Side-chain recognition between a minibinder and a gamma-glutamylcyclotransferase family protein

The target is a gamma-glutamylcyclotransferase family protein from an unclassified Microbacterium, possibly a single domain of it. The binder is a helical protein of 68 residues. All structures and outcomes described here are computed predictions, not measurements.

Target sequence: MAEDATELLFVYGLLTRTDLQLDTFGRRIETTPDVLPGYRLGYAEFDMPLVAGLTGMRRHPVAHETDDPLDKLVGDVLELTLAELDAADEYAAPGYRRIRATLESGVDAWVFVPLTPPAVGD

Starting design: SDYEELEEFFKVVEKKLEEYLEKKRPKISEEEYKKLREESFEQLKKEKKQVLAFMPVKEFLEEYKKLQ

This is the structural model for those sequences.
Amino acid sequence: MAEDATELLFVYGLLTRTDLQLDTFGRRIETTPDVLPGYRLGYAEFDMPLVAGLTGMRRHPVAHETDDPLDKLVGDVLELTLAELDAADEYAAPGYRRIRATLESGVDAWVFVPLTPPAVGD
Amino acid sequence: SDYEELEEFFKVVEKKLEEYLEKKRPKISEEEYKKLREESFEQLKKEKKQVLAFMPVKEFLEEYKKLQ
């Protein structure tokens, strides 16, 4: 018996690459371009203490929700099984949580967002 | 390519971690060193997964390049 790939995940990183998909999910996953409205890239501090301590980096890019409906993130949708979505959860923990969002195409998809909203630390 | 640059970035980070661990080694017991090494590489593995899966690579590398 095969699991149905019924869950949609919107990504804007490297999960569209075959080698990462094989490492994360054990299979290639067809991707479909889409757009996440109401979000843009911001920056967060303090999420990766080892990389920060070794390199001196103090912030990293992160998606964040904005008040401007014209803000958009371009990315791709992956169609996943529940088991594959659970695997993505393990990759994202502990720094991210899943939310439900409606994409520009009209589809609903999961999106990983930071647990802590971006801080302004200039 | 951006992916190749990111792989090179993590090679640099791993080298820096090895250098840090070697500086610590004479200051702690062998058992403490083995534990520190194991925990550090597990933490780096977690951080690498988050970058690869959830961060836009170009913008991540731009932040690093500002320090070069």
């Amino acid at each position: 018996m095969a699991e149905d790939a019924t869950e949609l995940l919107f990504v804007y990183g490297l999960l569209t690459r075959t080698d990462l998909q094989l490492d994360t999910f054990g299979r290639r996953i067809e991707t479909t371009p889409d757009v996440l409205p109401g979000y843009r890239l911001g920056y967060a501090e303090f999420d990766m203490p080892l990389v920060a301590g070794l390199t001196g980096m103090r912030r990293h890019p992160v998606a964040h929700e904005t008040d401007d409906p014209l803000d958009k993130l371009v990315g791709d949708v992956l169609e996943l099984t529940l088991a594959e979505l659970d695997a993505a959860d393990e990759y994202a923990a502990p720094g991210y949580r899943r939310i439900r969002a409606t994409l520009e195409s009209g589809v609903d998809a999961w999106v990983f967002v930071p647990l802590t909203p971006p801080a302004v630390g200039d | 390519s951006d992916y190749e640059e990111l792989e090179e970035f993590f090679k640099v980070v791993e080298k820096k971690l090895e250098e840090y661990l070697e500086k610590k080694r004479p200051k702690i017991s062998e058992e403490e060193y083995k534990k520190l090494r194991e925990e550090s590489f597990e933490q780096l593995k977690k951080e690498k997964k988050q970058v690869l899966a959830f961060m836009p690579v170009k913008e991540f590398l731009e932040e690093y390049k500002k320090l070069q």

The starting design meets the target with three helices. On helix 1, binder Y3 hydrogen-bonds to target D19, while binder F9, K16 and L17 cover a nonpolar patch that includes target V51, L54 and M57. Helix 2 runs past target M48 and L50 and ends with binder F54 among target Y91, Y96 and F112. A short loop, binder M55 and P56, lies by target H60 and P61. Helix 3 then crosses target M57, with a salt bridge from binder E63 to target R59. Each mutant is made from, and compared with, the best design so far, called the template.

1. Computed against the template, Q50A is flat for binding. Binder Q50, in helix 2, hydrogen-bonds to the backbone of target A92, whereas alanine only grazes target Y91. Binder F54 also loses touch with target Y96. The glutamine's bond appears to add little here, perhaps because water can satisfy the same polar groups. The starting design remains the template.

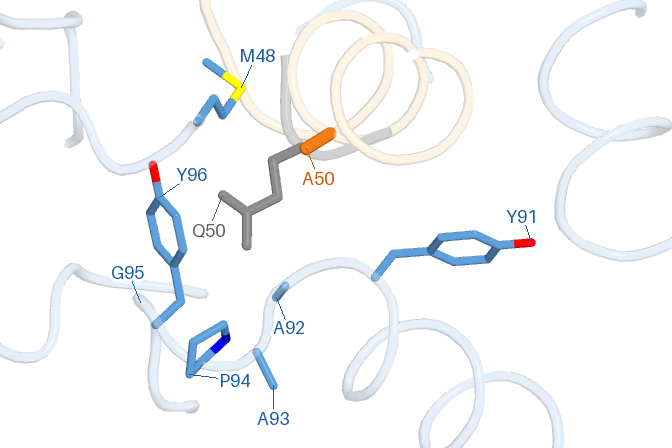
Q50A beside target Y91, A92 and Y96, with the old side chain gray, the new one orange and target residues blue. In every panel, a dashed line is a polar contact in that particular model; only those that persist from model to model count as bonds in the text.

2. As a result of M55F, predicted affinity is neither gained nor lost. The ring occupies the methionine's place in the binder loop, against target M48 and H60, while binder F60 gives up its contact with H60. One nonpolar group seems to serve as well as the other, and the template is unchanged.

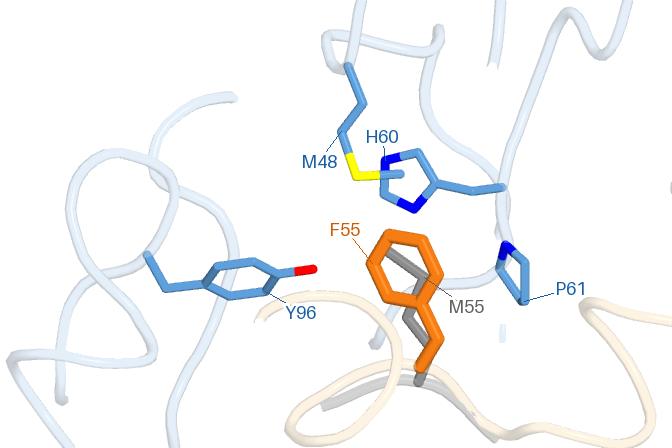
M55F with target M48, H60, P61 and Y96.

3. Relative to the template, L52F seems to leave modelled complex formation unaffected. Near the end of helix 2, both residues lie against target L20 and make a main-chain hydrogen bond with target L14. The ring also leans on L14, which binder Y3 ceases to touch, and binder F10 reaches target V51. The extra bulk brings no net benefit and is not kept.

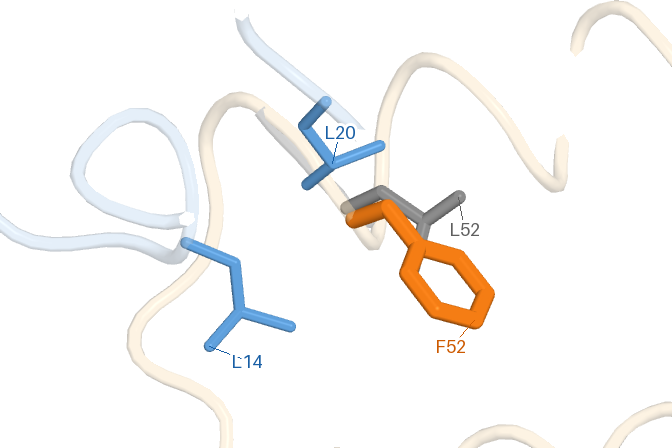
L52F with target L14 and L20.

4. The L67I mutant is predicted to bind about as well as the template. At the end of helix 3, either isomer covers target G56 and M57, suggesting that this surface is indifferent to where the side chain branches. A salt bridge appears elsewhere, between binder K49 and target D23, without evident reward. Leucine stays.

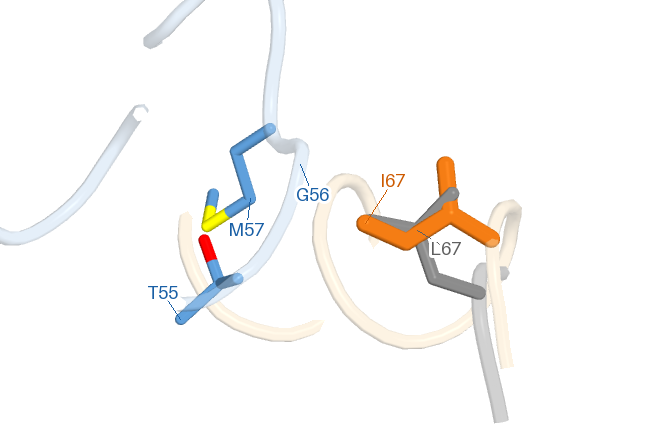
L67I with target T55, G56 and M57.

5. Y20L and L52D together are computed to be neutral for binding. Binder position 20, in helix 1, only brushes target L54 with either side chain. At position 52, aspartate lies against target L14 and L20 and preserves the main-chain bond to L14. Tolerance of a charge beside these leucines suggests that the backbone matters more here than a hydrophobic side chain. Neither substitution is carried forward.

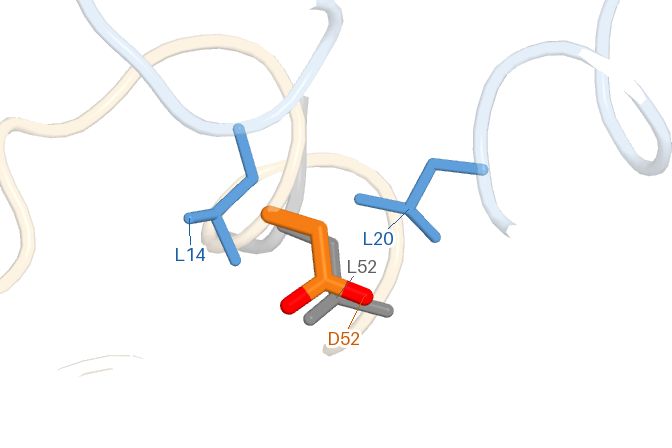
L52D with target L14 and L20.

6. With P56V, predicted affinity is lost. Proline in the binder loop nestles among target Y12, L41 and P61. Valine keeps the first two but misses P61, and binder Y3 parts from target L14. Proline's ring restricts its own backbone, so it may both fit this hollow and set the turn into helix 3. It is retained.

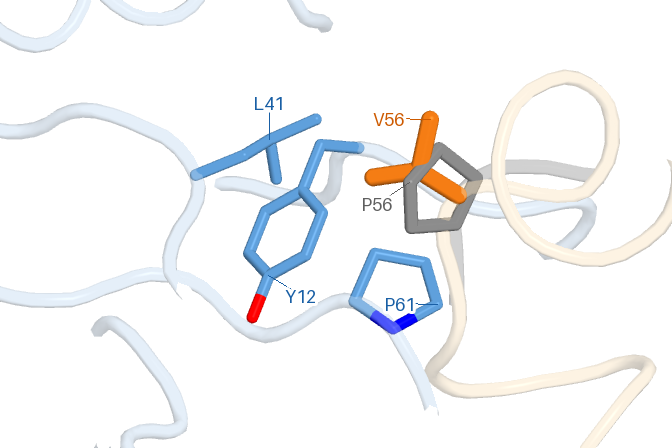
P56V with target Y12, L41 and P61.

7. M55E seems to favor complex formation in the model. Glutamate preserves the methionine's contacts with target M48 and H60 and adds hydrogen bonds to target H60 and Y96. Elsewhere, binder K49 pairs with target D23, binder Q50 meets target M48, and binder F60 leaves H60. The likely advantage is that a carboxylate can accept bonds from the imidazole and the phenolic hydroxyl, which methionine does poorly and phenylalanine hardly at all. This mutant becomes the template.

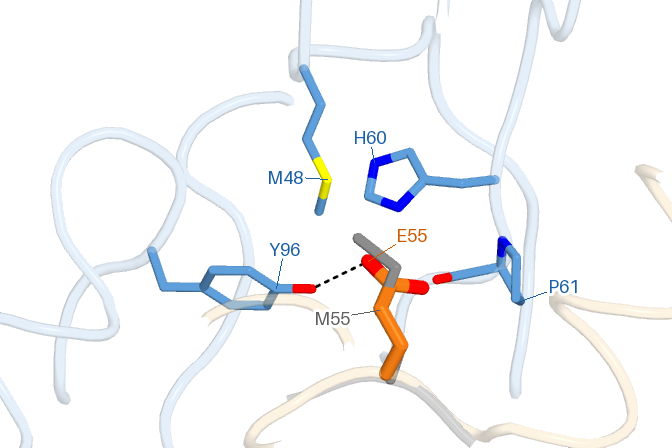
M55E with target M48, H60, P61 and Y96.

8. The double mutant F54W, P56H is expected to bind far less avidly than the template. The model finds no reliable placement for it, so its contacts cannot be read. In the template, binder F54 is surrounded by target Y91, A92, Y96 and F112, and binder P56 by target Y12, L41 and P61. Larger rings may crowd these sites, but the blame cannot be divided between them. Both substitutions are discarded.

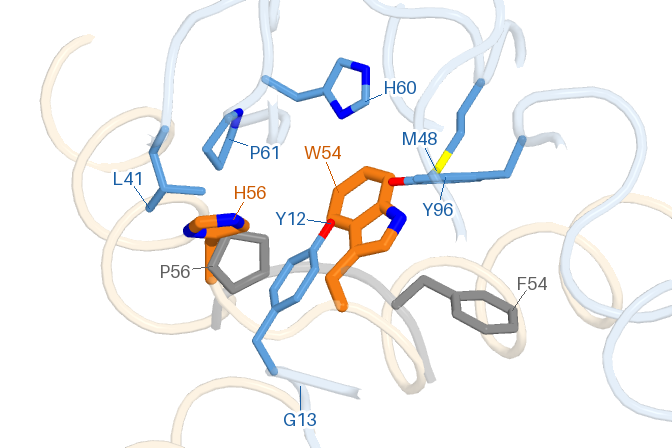
F54W and P56H, laid onto the earlier design's pose, with target Y12, L41, P61 and Y96.

9. P56V, now computed against the template bearing E55, is strongly negative for binding. Valine again touches target Y12 and L41 but not P61. The same contact disappears in both backgrounds, yet the penalty is greater here. One possibility is that proline helps hold the adjacent glutamate in position, although the contacts do not show this. Proline stays.

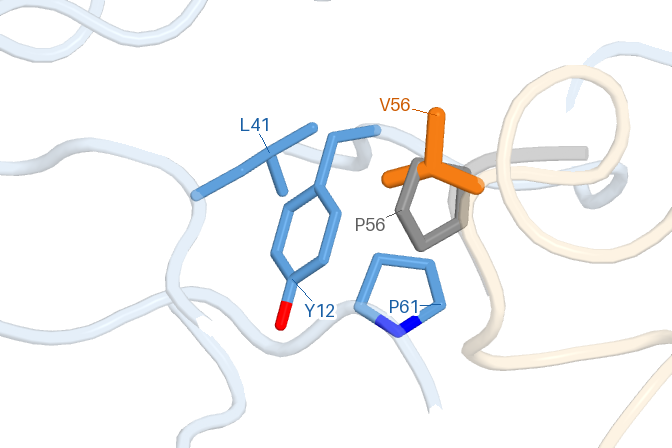
P56V in the E55 background, with target Y12, L41 and P61.

10. As a result of K16H, predicted affinity falls sharply. Both residues rest on target L54 from helix 1, but binder K49 loses its salt bridge with target D23 and binder Q50 its contact with target M48. Lysine's long, flexible stem may suit a leucine better than a short polar ring does, though the contacts scarcely explain so large a change. The substitution is dropped.

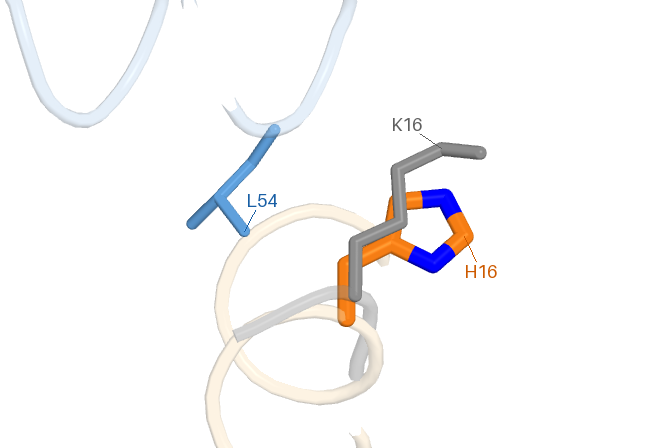
K16H with target L54.

11. Relative to the template, E55R is predicted to disfavor complex formation. Arginine still hydrogen-bonds to target H60 and Y96, lies against both, and even forms a salt bridge with target D47. It gives up target M48, which binder F60 now touches, and binder Q50 loses target Y96. Hydrogen bonding alone is evidently not enough: the site seems to prefer a compact acceptor to a long, positive donor. Glutamate is kept.

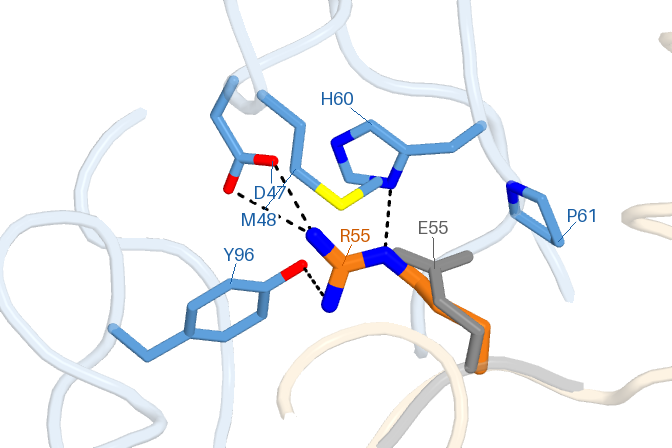
E55R with target D47, M48, H60 and Y96.

12. The E47H mutant is likely, by computation, to bind much less avidly than the template. From helix 2, binder E47 hydrogen-bonds to the backbone of target L50 and V51, as suits a carboxylate facing exposed amide groups near the start of a helix. Histidine makes neither bond and touches only target F46 and M48. Binder F9 also loses target V51, and binder Q43 target L50. Contacts gained by binder Q50 and F60 do not compensate, so the glutamate appears to anchor this region, and it stays.

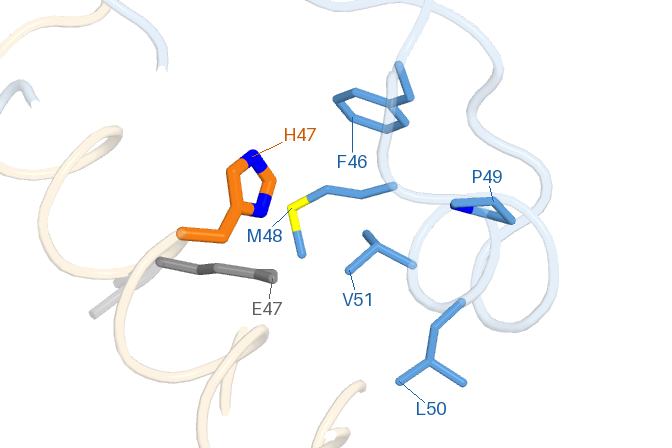
E47H with target F46, M48, L50 and V51.

13. Computed against the template, F60V is severely unfavorable for binding. The binder's phenylalanine, in helix 3, spans target F46, M57 and P61, while the mutant yields no dependable arrangement of the complex. Valine is probably too short to bridge this nonpolar surface, and its branching is also less suited to a helix. The template stands.

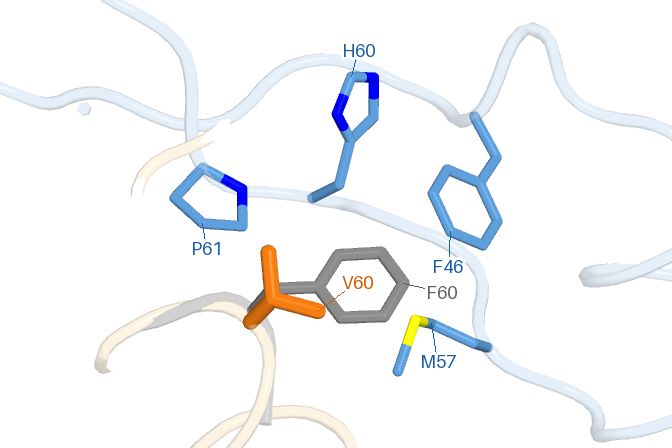
F60V with target F46, M57, H60 and P61.

14. With D2T and Y64W together, predicted affinity is gained. Binder position 2 has no persistent target contact before or after. In helix 3, tryptophan takes over tyrosine's contacts with target T55 and M57. Binder Q50 gains hydrogen bonds to the backbone of target Y91 and A93, while the bridge from binder K49 to target D23 lapses. The broader indole may cover the methionine better, but neither substitution is tested alone, so the credit is shared. Both enter the template.

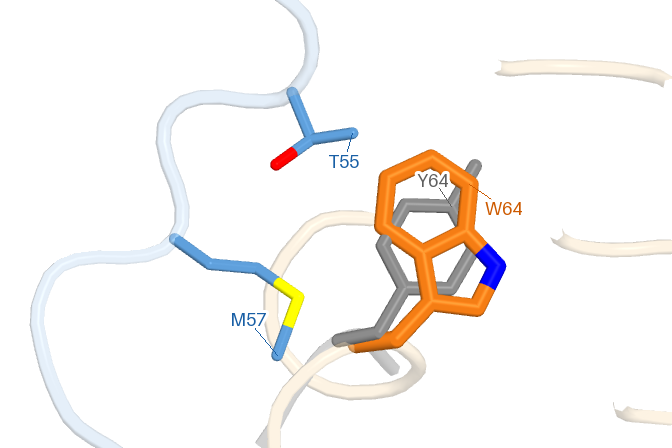
Y64W with target T55 and M57.

15. Q43V seems to promote complex formation in the model. Both residues lie against target L50 from helix 2, and valine offers that leucine a wholly nonpolar partner in place of an amide-tipped one. Binder K46 also gains a hydrogen bond to the backbone of target E90. A better hydrophobic match, perhaps with a small settling of the helix, would account for the result. This mutant is the new template.

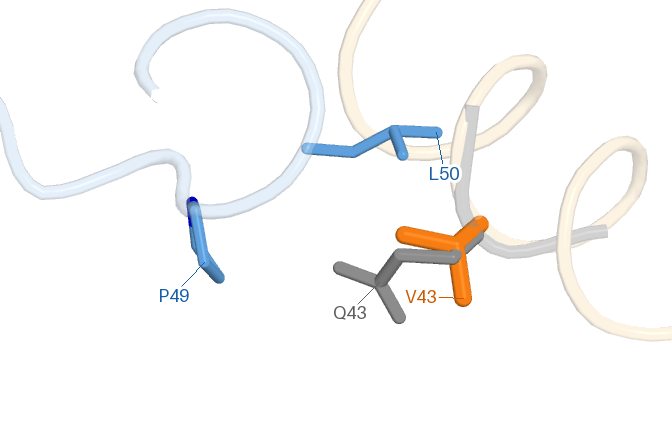
Q43V with target P49 and L50.

16. The A53F mutant is predicted to bind less avidly than the template. Binder A53, late in helix 2, touches target L15, and phenylalanine extends further to target T24, F25, A88 and Y91. Binder E55 gains target M48, but binder Q50 loses its contact with target Y96 and its bond to the backbone of target A93. The ring may enlarge its own footprint at the cost of unseating its neighbors. Alanine stays.

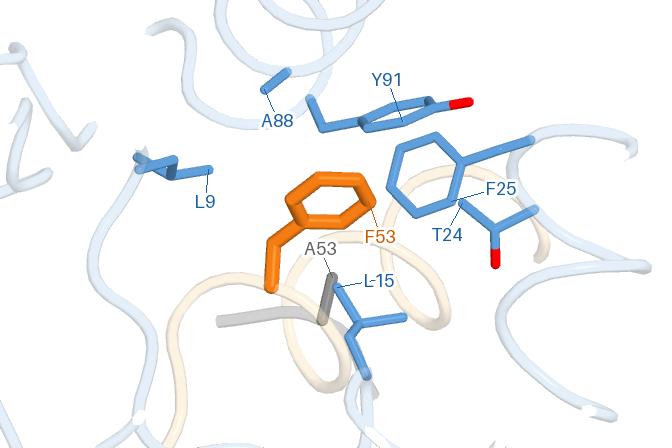
A53F with target L15, T24, F25, A88 and Y91.

17. L67A is computed to be strongly detrimental to binding. Alanine at the end of helix 3 still touches target M57 but no longer reaches G56, and binder Q50 loses its bond to the backbone of target Y91. Since isoleucine is tolerated in an earlier template, the requirement seems to be enough nonpolar bulk to cover the glycine, which has no side chain to meet the binder halfway. Leucine is retained.

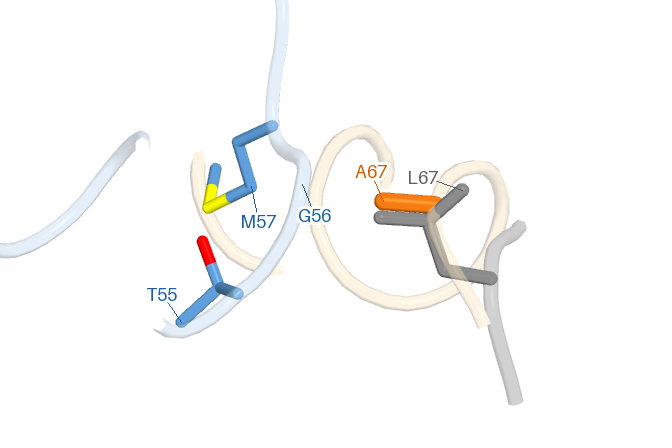
L67A with target T55, G56 and M57.

18. As a result of V43Q and A53F together, predicted affinity declines. The restored glutamine still meets target L50, and phenylalanine again spreads from target L15 to T24, F25, A88 and Y91. Binder Q50 loses its bonds to the backbone of target A92 and A93. Each residue is already the less favored choice in a single substitution, and combining them brings no rescue. Neither is adopted.

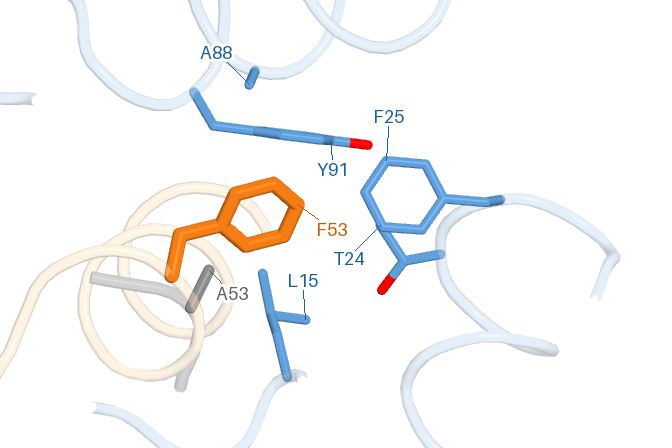
A53F, in the mutant also carrying V43Q, with target L15, T24, F25, A88 and Y91.

19. Relative to the template, L52I seems to hinder modelled complex formation. Isoleucine keeps the contact with target L20, but the main-chain hydrogen bond to target L14 disappears, as does the contact of binder Q50 with target Y96. Leucine, phenylalanine and aspartate all preserve that bond, and none branches at the beta carbon. Branching so near the backbone may therefore disturb its geometry. Leucine stays.

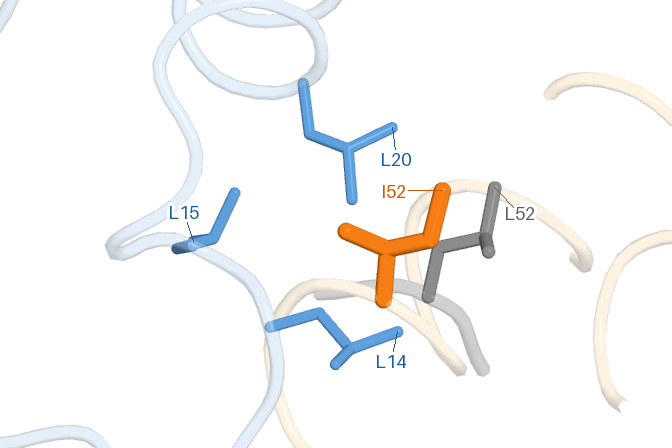
L52I with target L14, L15 and L20.

The best design overall is the template established by mutant 15, carrying D2T, Q43V, M55E and Y64W. It is predicted to bind far better than the starting design, and its interface is modelled with confidence.

Final design: STYEELEEFFKVVEKKLEEYLEKKRPKISEEEYKKLREESFEVLKKEKKQVLAFEPVKEFLEEWKKLQ

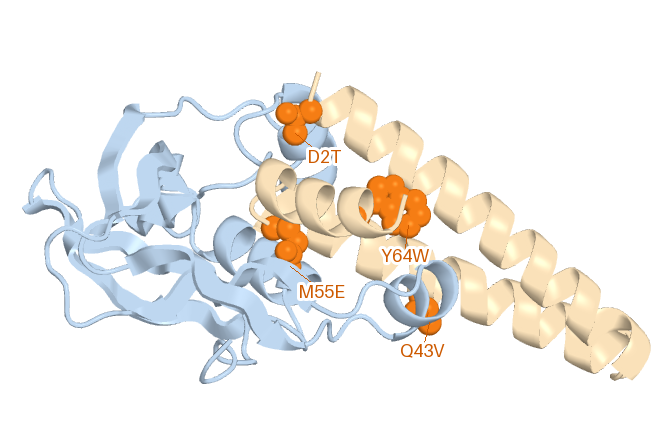
The final complex, with the target pale blue, the binder pale orange and side chains that differ from the start as orange spheres.

For this target, the predictions favor precisely placed polar groups amid well-fitted nonpolar ones. Glutamate is preferred at binder position 47, facing the backbone of target L50 and V51, and at 55, facing target H60 and Y96. Position 52 accepts varied side chains provided its main-chain bond to target L14 survives. Lysine is favored over histidine at 16, for reasons that remain unclear.

The favored nonpolar residues are valine at binder position 43 against target L50, proline at 56 against target P61, phenylalanine at 60 across target F46, M57 and P61, and leucine or isoleucine at 67 over target G56. Phenylalanine at 54 sits among the target's aromatic rings, and tryptophan at 64 belongs to a beneficial pair, though neither position is varied alone.

The predictions argue against shrinking binder positions 60 or 67, replacing P56, enlarging 54 and 56 together, or placing histidine at 47, isoleucine at 52 or arginine at 55. They also favor keeping position 53 small, since a ring there touches more of the target yet lowers the predicted affinity.